# Antibody Fv variants against a KGK family protein

The target was a KGK family protein from Nostocales.

Target sequence: MSSKFIPLVCDDDVILLQQDTFKISRLKELLSHDIGIKLSREVYNFQCKLSQGSVFNTFARASIGQECIALNEIQLHFIQNCQILRIGGKGWQEGKLKIQVSKSMGDLPIQVDLEFCPDKPDEPESFLDDIRKTISNNTIANTFT

Starting Fv sequence: VH: QVQLQESGPGLVKPSETLSLTCTVSGFLVGYFNLHWVRQAPGKGLEWLGVIYANLGTTYNTPFTSRLTISVDTSKNQFSLKLSSVTAADTAVYYCARQNYTYSLHWGQGTLVTVSS VL: EIVLTQSPDFQSVTPKEKVTITCRASQSIKKYLHWYQQKPDQSPKLLIKHASELQSGIPSRFSGSGSGTDFTLTINSLEAEDAATYYCQQSQKYPITFGQGTKLEIK

Predicted complex (target, then binder):
Amino acid sequence: MSSKFIPLVCDDDVILLQQDTFKISRLKELLSHDIGIKLSREVYNFQCKLSQGSVFNTFARASIGQECIALNEIQLHFIQNCQILRIGGKGWQEGKLKIQVSKSMGDLPIQVDLEFCPDKPDEPESFLDDIRKTISNNTIANTFT
Amino acid sequence: QVQLQESGPGLVKPSETLSLTCTVSGFLVGYFNLHWVRQAPGKGLEWLGVIYANLGTTYNTPFTSRLTISVDTSKNQFSLKLSSVTAADTAVYYCARQNYTYSLHWGQGTLVTVSS
Amino acid sequence: EIVLTQSPDFQSVTPKEKVTITCRASQSIKKYLHWYQQKPDQSPKLLIKHASELQSGIPSRFSGSGSGTDFTLTINSLEAEDAATYYCQQSQKYPITFGQGTKLEIK
């Protein structure tokens, strides 16, 4: 069976993580701040006594044997158990929260997107929705559960 | 301890190429997003463009056909070339490093006058 | 492109008074707004980053507030050395844009 992660696009939906609840918009803001700070932390080379840029910028290039390639984007994925209360829904649902973080060299702030996969189906689903989805990714992805 | 200093000719003839170099200390140019900004005499600040740590660039729309920003990692410098200049390009030119908060750390600035 | 509009364009202020300068963005820039001070013949100097964070070495009489589209720089108890032009700058997206500037003079 295909994964059924559905984007959380309603800012007023509420997620319970462990013992704390958040509106979607607030959770995005808090995650953007914390992860943004982490990616922005300085990497200092004490041997050269020079700053080597932010954590994010250390991924600007990768060495592959004798070659060096430019990297344009980082994508990080984290998965966490949660409960969600959707506006107009049928109360609390258990499932998985997928936190997607992306940052490209051409972007200034990071982008955080949230998706939800219920442990039990919320409504009858279109059996074609899962088949149409294909994801191609050439960046680093990190899953966290 | 982070410092940036612009250098280059203060006078450039119309239709020629304005060429500036930014010499830096306290950081490695290859690991930062690096900006050029200018200020015409008595006017506000105008962003010209950025070169990213991966050497990609984004230029402000009016300059896309005339502007080149480049990095020399061996000299720890980055550069501006603006082709086909006119009197409208007379300005103080600043190099800048992007800070971790996305604000800018500015160089000293250098006046470039475009005149016959 | 995100337009930043500062108000006022010019203000003449008595020492030790409170000064407020505003910056309005044409669309939400969250907290990605920075304030700079520029004295004649000098480069801009960072005062406030990320809307409200005071830069190291800047006197505590400077403060910033706001989020979204409306931002304020406040100078509590203005000093003579604060005569300068002040700019806001957004870093939400390229192209980087600046406000038109606010010139402060001391009476």
């Amino acid at each position: 069976m295909s994964s059924k992660f559905i984007p959380l696009v309603c800012d007023d939906d509420v997620i319970l993580l462990q013992q704390d609840t958040f509106k979607i918009s607030r959770l995005k803001e808090l995650l953007s701040h914390d992860i943004g700070i982490k990616l922005s932390r300085e990497v200092y080379n004490f041997q050269c006594k020079l700053s080597q840029g932010s954590v994010f910028n250390t991924f600007a290039r990768a060495s592959i044997g004798q070659e060096c390639i430019a990297l344009n984007e980082i994508q990080l994925h984290f998965i966490q158990n949660c409960q969600i209360l959707r506006i107009g829904g049928k109360g609390w649902q258990e499932g998985k929260l997928k936190i997607q973080v992306s940052k490209s060299m051409g972007d200034l702030p990071i982008q955080v997107d949230l998706e939800f996969c219920p442990d039990k189906p919320d409504e009858p689903e279109s059996f074609l929705d899962d088949i149409r989805k294909t994801i191609s990714n050439n960046t680093i992805a990190n899953t966290f559960t | 301890q982070v410092q940036l200093q612009e250098s280059g000719p203060g006078l450039v003839k119309p239709s020629e190429t304005l060429s500036l170099t930014c010499t830096v200390s306290g950081f490695l140019v290859g690991y930062f997003n690096l900006h050029w900004v200018r200020q015409a005499p008595g006017k506000g600040l105008e962003w010209l463009g950025v070169i990213y740590a991966n050497l990609g660039t984004t230029y402000n729309t009016p300059f896309t056909s005339r502007l080149t920003i480049s990095v020399d990692t061996s000299k720890n410098q980055f550069s501006l070339k603006l082709s086909s200049v006119t009197a409208a390009d007379t300005a103080v030119y600043y190099c800048a490093r992007q800070n971790y908060t996305y604000s800018l750390h500015w160089g000293q600035g250098t006046l470039v006058t475009v005149s016959s | 492109e995100i337009v930043l509009t500062q108000s006022p364009d010019f203000q003449s202020v008595t020492p030790k008074e409170k000064v407020t300068i505003t910056c309005r963005a044409s669309q939400s820039i969250k907290k990605y707004l920075h304030w700079y001070q520029q004295k004649p013949d000098q480069s801009p100097k960072l005062l406030i980053k990320h809307a409200s964070e005071l830069q190291s070495g800047i006197p505590s009489r400077f403060s910033g507030s706001g989020s979204g589209t409306d931002f304020t720089l406040t100078i509590n108890s203005l000093e003579a050395e604060d005569a300068a032009t002040y700019y806001c700058q957004q870093s939400q997206k390229y192209p980087i844009t600046f406000g038109q500037g606010t010139k402060l003079e001391i009476k």

All structures and binding outcomes described here were computed, not measured.

## Round 1: H:A53H

After H:A53H, the binder showed a large loss in predicted affinity relative to the starting design. (H: and L: mark the binder's heavy and light chains, each numbered sequentially; target residues have no prefix.) In CDR-H2, H:A53 had rested against N57 while its backbone hydrogen-bonded to R61. The variant could not be placed reliably on the target, possibly because an imidazole ring needed more room than the methyl group it replaced.

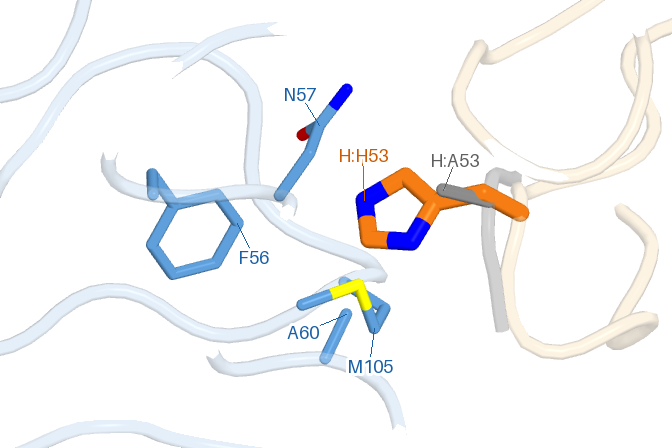
H:A53H beside target F56, N57, A60 and M105, with the old side chain gray, the new one orange and target residues blue. Dashes in these pictures mark polar contacts in a single prediction; only those that persist from model to model count as bonds in the text.

## Round 2: H:L28F + H:N33G + L:Q92S

Introducing H:L28F + H:N33G + L:Q92S sharply lowered predicted affinity. H:L28, in CDR-H1, had packed against L50 and paired its backbone with that of S51. H:N33 had only grazed N57 and M105, as L:Q92 had L108 and P109. No dependable model of the complex emerged. A bulkier ring or a flexible glycine might have disturbed CDR-H1, but the effects could not be separated.

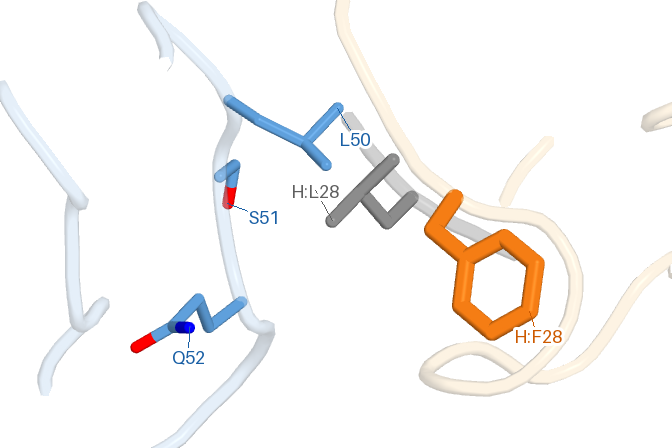
H:L28F with target L50, S51 and Q52.

## Round 3: H:F27T

The H:F27T variant was predicted to bind worse than the starting design. H:F27 had made only glancing contact with L50 and S51, too little to explain the loss, and the variant's position on the target was uncertain. An aromatic residue here often supports the fold of CDR-H1, a role the small, polar threonine may have filled poorly.

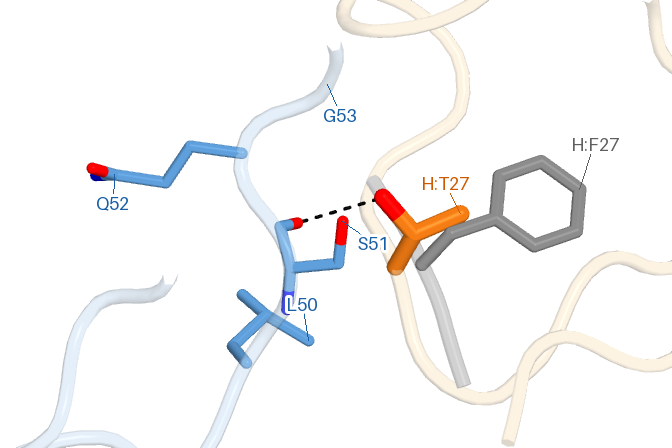
H:F27T with target L50, S51, Q52 and G53.

## Round 4: H:N54I

The binder carrying H:N54I fell far short of the starting design in modelled binding. In CDR-H2, H:N54 had lain against A60 and M105 and hydrogen-bonded to N72 and the backbone of L71. The variant gave no trustworthy binding geometry. Isoleucine has no amide group, so the loss plausibly reflected polar partners left unsatisfied.

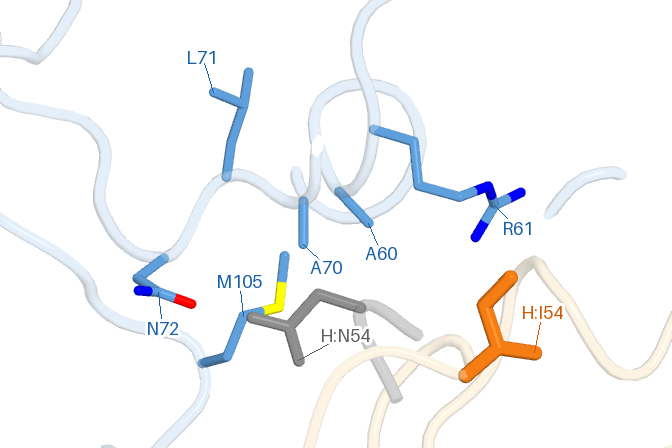
H:N54I overlaid on the earlier design's pose, with target A60, L71, N72 and M105.

## Round 5: H:Y100H

With H:Y100H, predicted binding was probably indistinguishable from that of the starting design. H:Y100, in CDR-H3, had packed against S40, E42 and S54, hydrogen-bonding to S51 and, through its backbone, to S40. Histidine merely brushed S40. The tyrosine's contacts thus seemed to matter less than their extent suggested. The mutation was not kept.

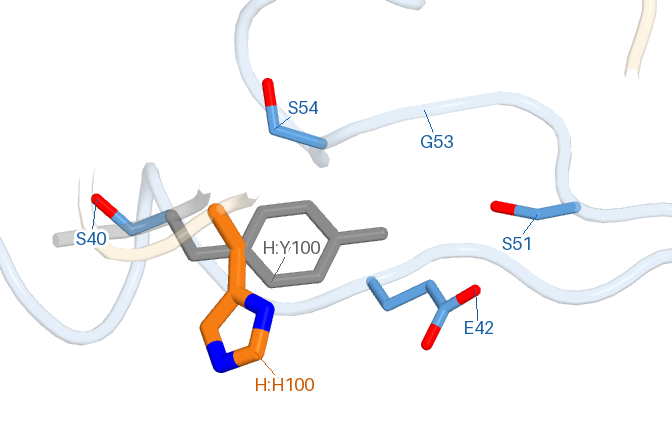
H:Y100H with target S40, E42, S51 and S54.

## Round 6: H:N54Y

H:N54Y appeared to impair predicted binding severely. The asparagine's contacts with A60, L71, N72 and M105 gave way to an unresolved interface. Tyrosine can form hydrogen bonds, but its hydroxyl lies at the end of a large ring. Together with round 4, this suggested that the site required compactness as well as polarity.

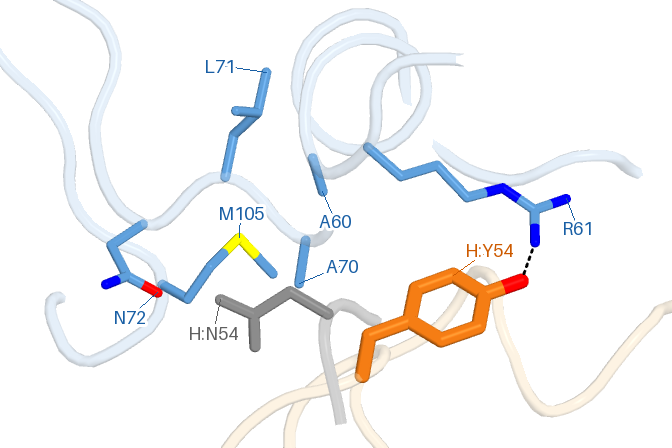
H:N54Y with target A60, L71, N72 and M105.

## Round 7: H:N33G + H:Y102H + L:Y32H

After H:N33G + H:Y102H + L:Y32H, computed affinity dropped far below that of the starting design. H:Y102 had covered L108 and P109 and hydrogen-bonded to the L108 backbone, while L:Y32, in CDR-L1, had leaned on P109. The new contacts could not be assigned reliably. Smaller, more polar rings may have suited this nonpolar patch less well. H:N33G was also suspect, having featured in round 2, but it was not tested alone.

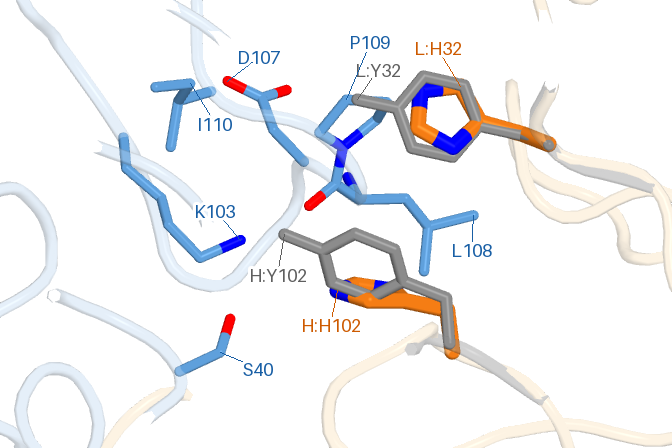
H:Y102H + L:Y32H overlaid on the earlier design's pose, with target D107, L108, P109 and I110.

## Round 8: H:Y31G

Introducing H:Y31G raised predicted affinity, making this the best design so far. The tyrosine had packed against Q52. Glycine gave up that contact, kept the backbone hydrogen bond to N57 and added a main-chain bond with the backbone of S54. Nearby, H:G26 paired with the S51 backbone, H:L28 reached Q52 and H:F32 met E42. Removing the side chain probably let CDR-H1 settle closer along the target's main chain.

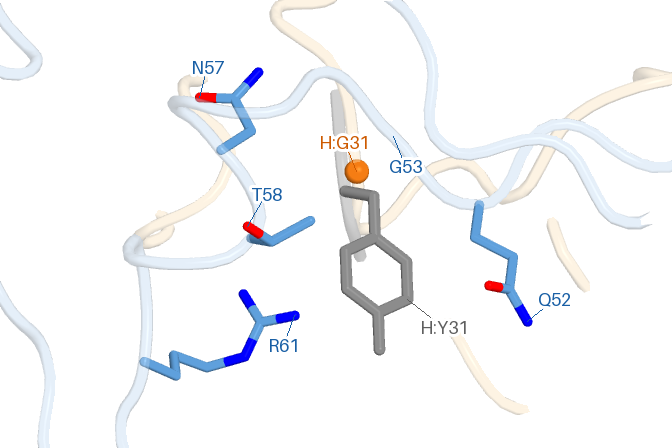
H:Y31G with target Q52, G53, N57 and R61.

## Round 9: H:L55E + H:R97S + L:S91G

The H:L55E + H:R97S + L:S91G variant was predicted to bind better than the best design so far, and all three mutations were carried forward. Neither H:L55 nor H:E55 touched the target consistently, and L:G91 skimmed L108 and P109 as the serine had. H:R97S removed a salt bridge to E42 and left no lasting contact in its place.

H:F32 exchanged E42 for Q52, and the backbone bonds from H:G26 to S51 and H:G31 to S54 disappeared. These contacts did not explain the gain, and no single mutation could be credited.

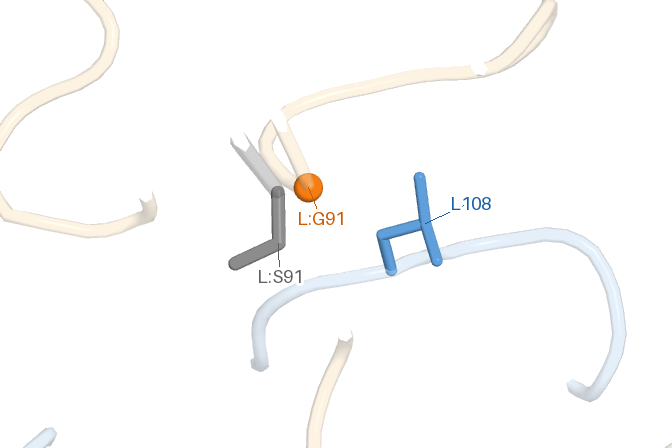
L:S91G with target L108.

## Round 10: H:L28S + H:N54V + H:Y100D

The binder carrying H:L28S + H:N54V + H:Y100D greatly underperformed the best design so far in predicted binding. H:L28 had packed against C48, L50 and Q52, and H:N54 had still bonded to the L71 backbone. H:Y100 had by then shifted onto G36, L39, S40, F56 and K103.

No convincing complex was obtained. Valine lacked the amide, as isoleucine had in round 4, but replacing leucine and tyrosine with short polar side chains could also have been costly.

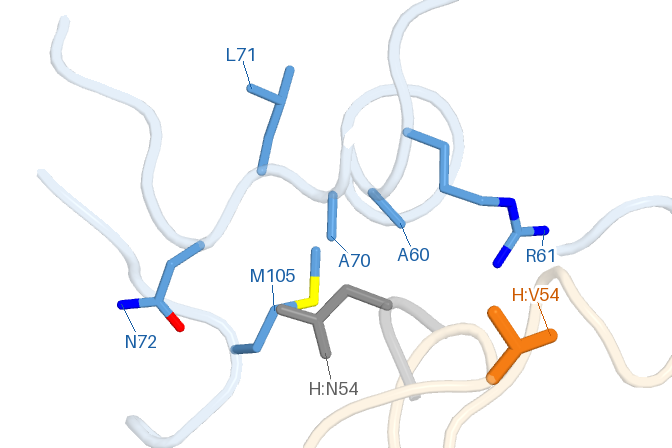
H:N54V overlaid on the earlier design's pose, with target A60, L71, N72 and M105.

## Round 11: H:Y102H

With H:Y102H, modelled binding was probably level with that of the best design so far. The packing against L108 and P109 and the bond to the L108 backbone were replaced by a faint contact with S40. Tyrosine was retained, but its contacts seemed dispensable. This argued against H:Y102H alone causing the loss in round 7, although the background had since changed.

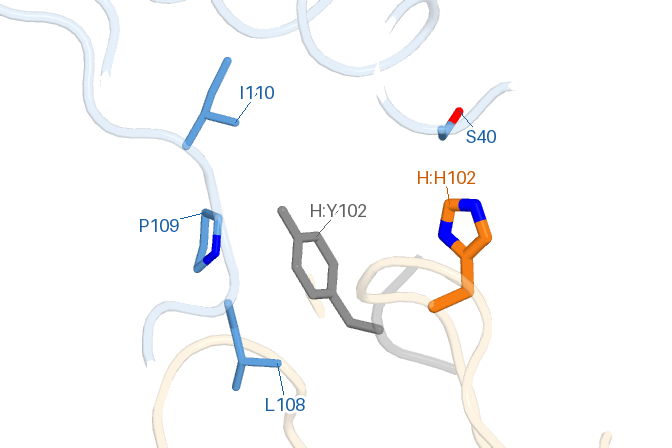
H:Y102H with target S40, L108, P109 and I110.

## Round 12: H:S103L

H:S103L appeared to improve predicted binding and was carried forward. Neither serine nor leucine made persistent contact with the target from this CDR-H3 position. Elsewhere, the backbone bonds from H:G26 to S51 and H:G31 to S54 returned and H:F27 settled against S51, while H:F32 left Q52 and H:Y102 left P109. The benefit was presumably indirect, perhaps arising from hydrophobic packing within the Fv that repositioned its loops.

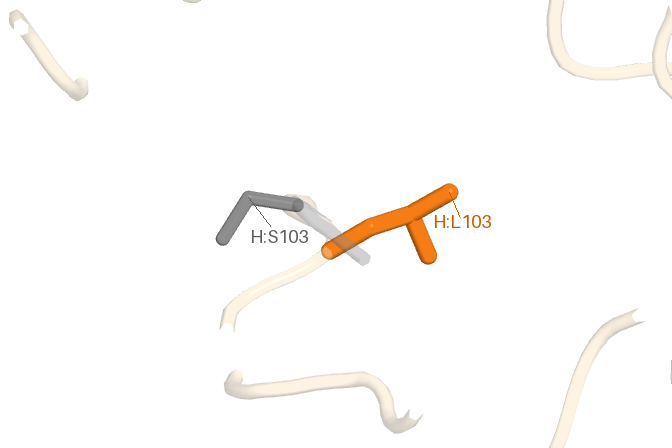
H:S103L, with no target residue near enough to be drawn.

## Round 13: H:F32H

After H:F32H, predicted affinity was about equal to that of the best design so far. Phenylalanine had packed against E42, S51 and G53; histidine lay against S51, Q52 and G53 and hydrogen-bonded to S51. H:N33 gained a hydrogen bond to N57 and L:K31 a salt bridge to E29, but the backbone bonds from H:G26 to S51, H:G31 to S54 and H:A53 to R61 were lost. Gains and losses may have cancelled, and phenylalanine stayed.

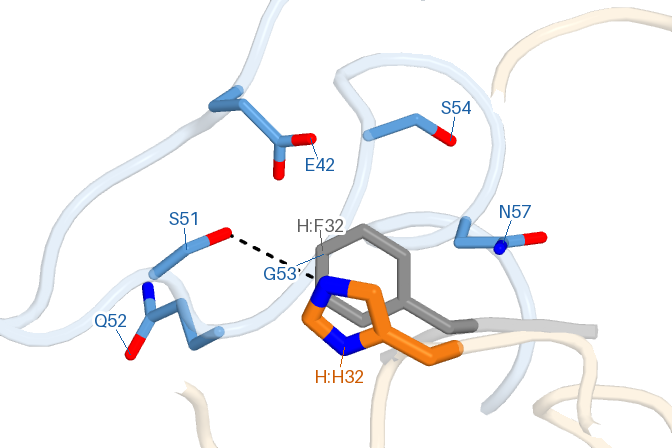
H:F32H with target E42, S51, Q52 and G53.

## Round 14: L:I29V

Introducing L:I29V left computed affinity essentially unchanged. This CDR-L1 position had no regular contact with the target before or after, and the loop presumably accommodated either branched hydrophobic residue. The mutation was not adopted.

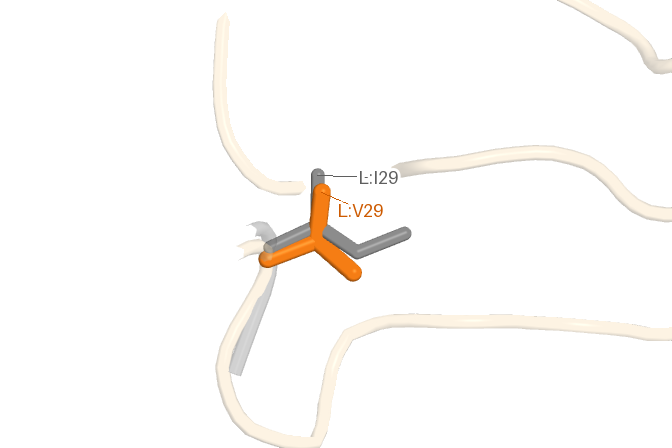
L:I29V, with no target residue close enough to appear.

## Round 15: H:G31T + H:N33T + H:T101Y

The H:G31T + H:N33T + H:T101Y variant was predicted to bind worse than the best design so far. H:T31 behaved like the original tyrosine, touching Q52 and bonding to N57 but not S54. H:T33 gained a hydrogen bond to N57, H:Y101 kept the threonine's packing against L108 and P109, and H:Y100 reached I37.

However, H:L28 lost its backbone pairing with S51 and its contact with Q52, and H:F32 left E42. In light of round 8, the side chain of H:T31 may have displaced CDR-H1, though its effect was not isolated here.

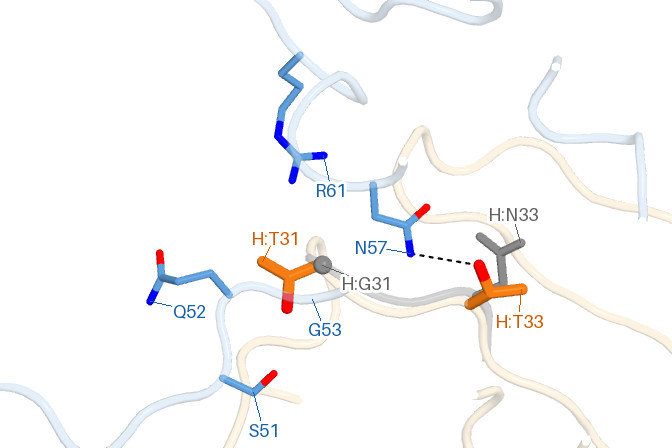
H:G31T + H:N33T with target S51, Q52, N57 and R61.

## Round 16: H:Q98M + H:Y100I + L:Y94M

The binder carrying H:Q98M + H:Y100I + L:Y94M underperformed the best design so far in modelled binding. H:M98 packed against L108, which glutamine had scarcely reached. H:Y100 had contacted G36, S40 and P109 and hydrogen-bonded to the I110 backbone, whereas isoleucine met only S40 and K103. In CDR-L3, L:M94 kept the tyrosine's contact with L108 but lost G106. Aliphatic side chains may have covered this surface less well than aromatic rings, but the loss could not be traced to one mutation.

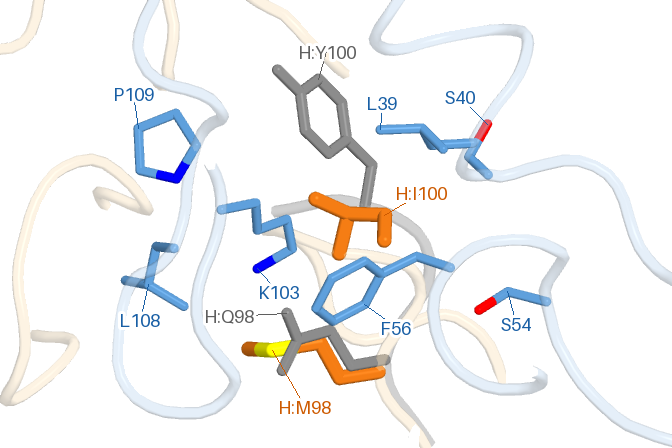
H:Q98M + H:Y100I with target S40, K103, L108 and P109.

## The final design

The best design overall came from round 12 and carried H:Y31G + H:L55E + H:R97S + H:S103L + L:S91G. It was predicted to bind far better than the starting design, and its interface was modelled with moderate confidence.

Final Fv sequence: VH: QVQLQESGPGLVKPSETLSLTCTVSGFLVGGFNLHWVRQAPGKGLEWLGVIYANEGTTYNTPFTSRLTISVDTSKNQFSLKLSSVTAADTAVYYCASQNYTYLLHWGQGTLVTVSS VL: EIVLTQSPDFQSVTPKEKVTITCRASQSIKKYLHWYQQKPDQSPKLLIKHASELQSGIPSRFSGSGSGTDFTLTINSLEAEDAATYYCQQGQKYPITFGQGTKLEIK

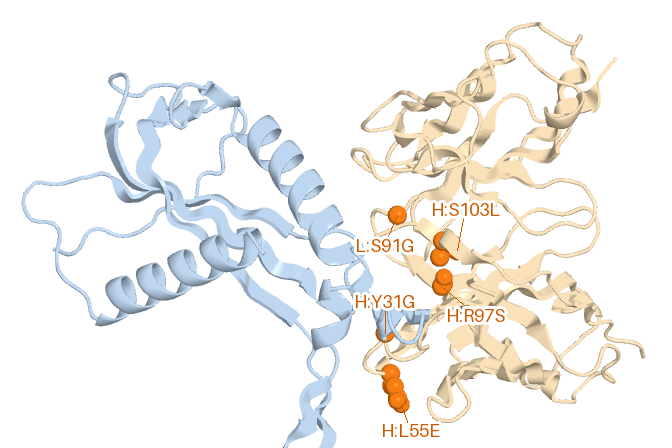
The whole final complex, with the target pale blue, the binder pale orange and side chains that differ from the start as orange spheres.

## What the target asked of a binder

The predictions favored a CDR-H1 lying close along target L50 to R61, held by backbone hydrogen bonds from H:G26, H:L28, H:G30 and H:G31. H:G31 was preferred to tyrosine and the aromatic H:F27 to threonine, while H:F32 tolerated histidine. In CDR-H2, they favored the small H:A53 against N57 and the compact amide of H:N54 beside L71 and N72. Every variant that replaced either suffered a large predicted loss.

The patch from M105 to P109 was covered by H:Y52, H:T101, L:Y32, L:Y94 and L:I96, mostly aromatic or nonpolar residues. H:Y100 and H:Y102 each tolerated histidine, but variants that removed tyrosines from both chains fared poorly. H:L103 and the combination of H:E55, H:S97 and L:G91 were favored despite having little or no direct contact. Above all, the predictions argued against bulk at H:G31 or H:A53, and against hydrophobic or aromatic replacements for H:N54.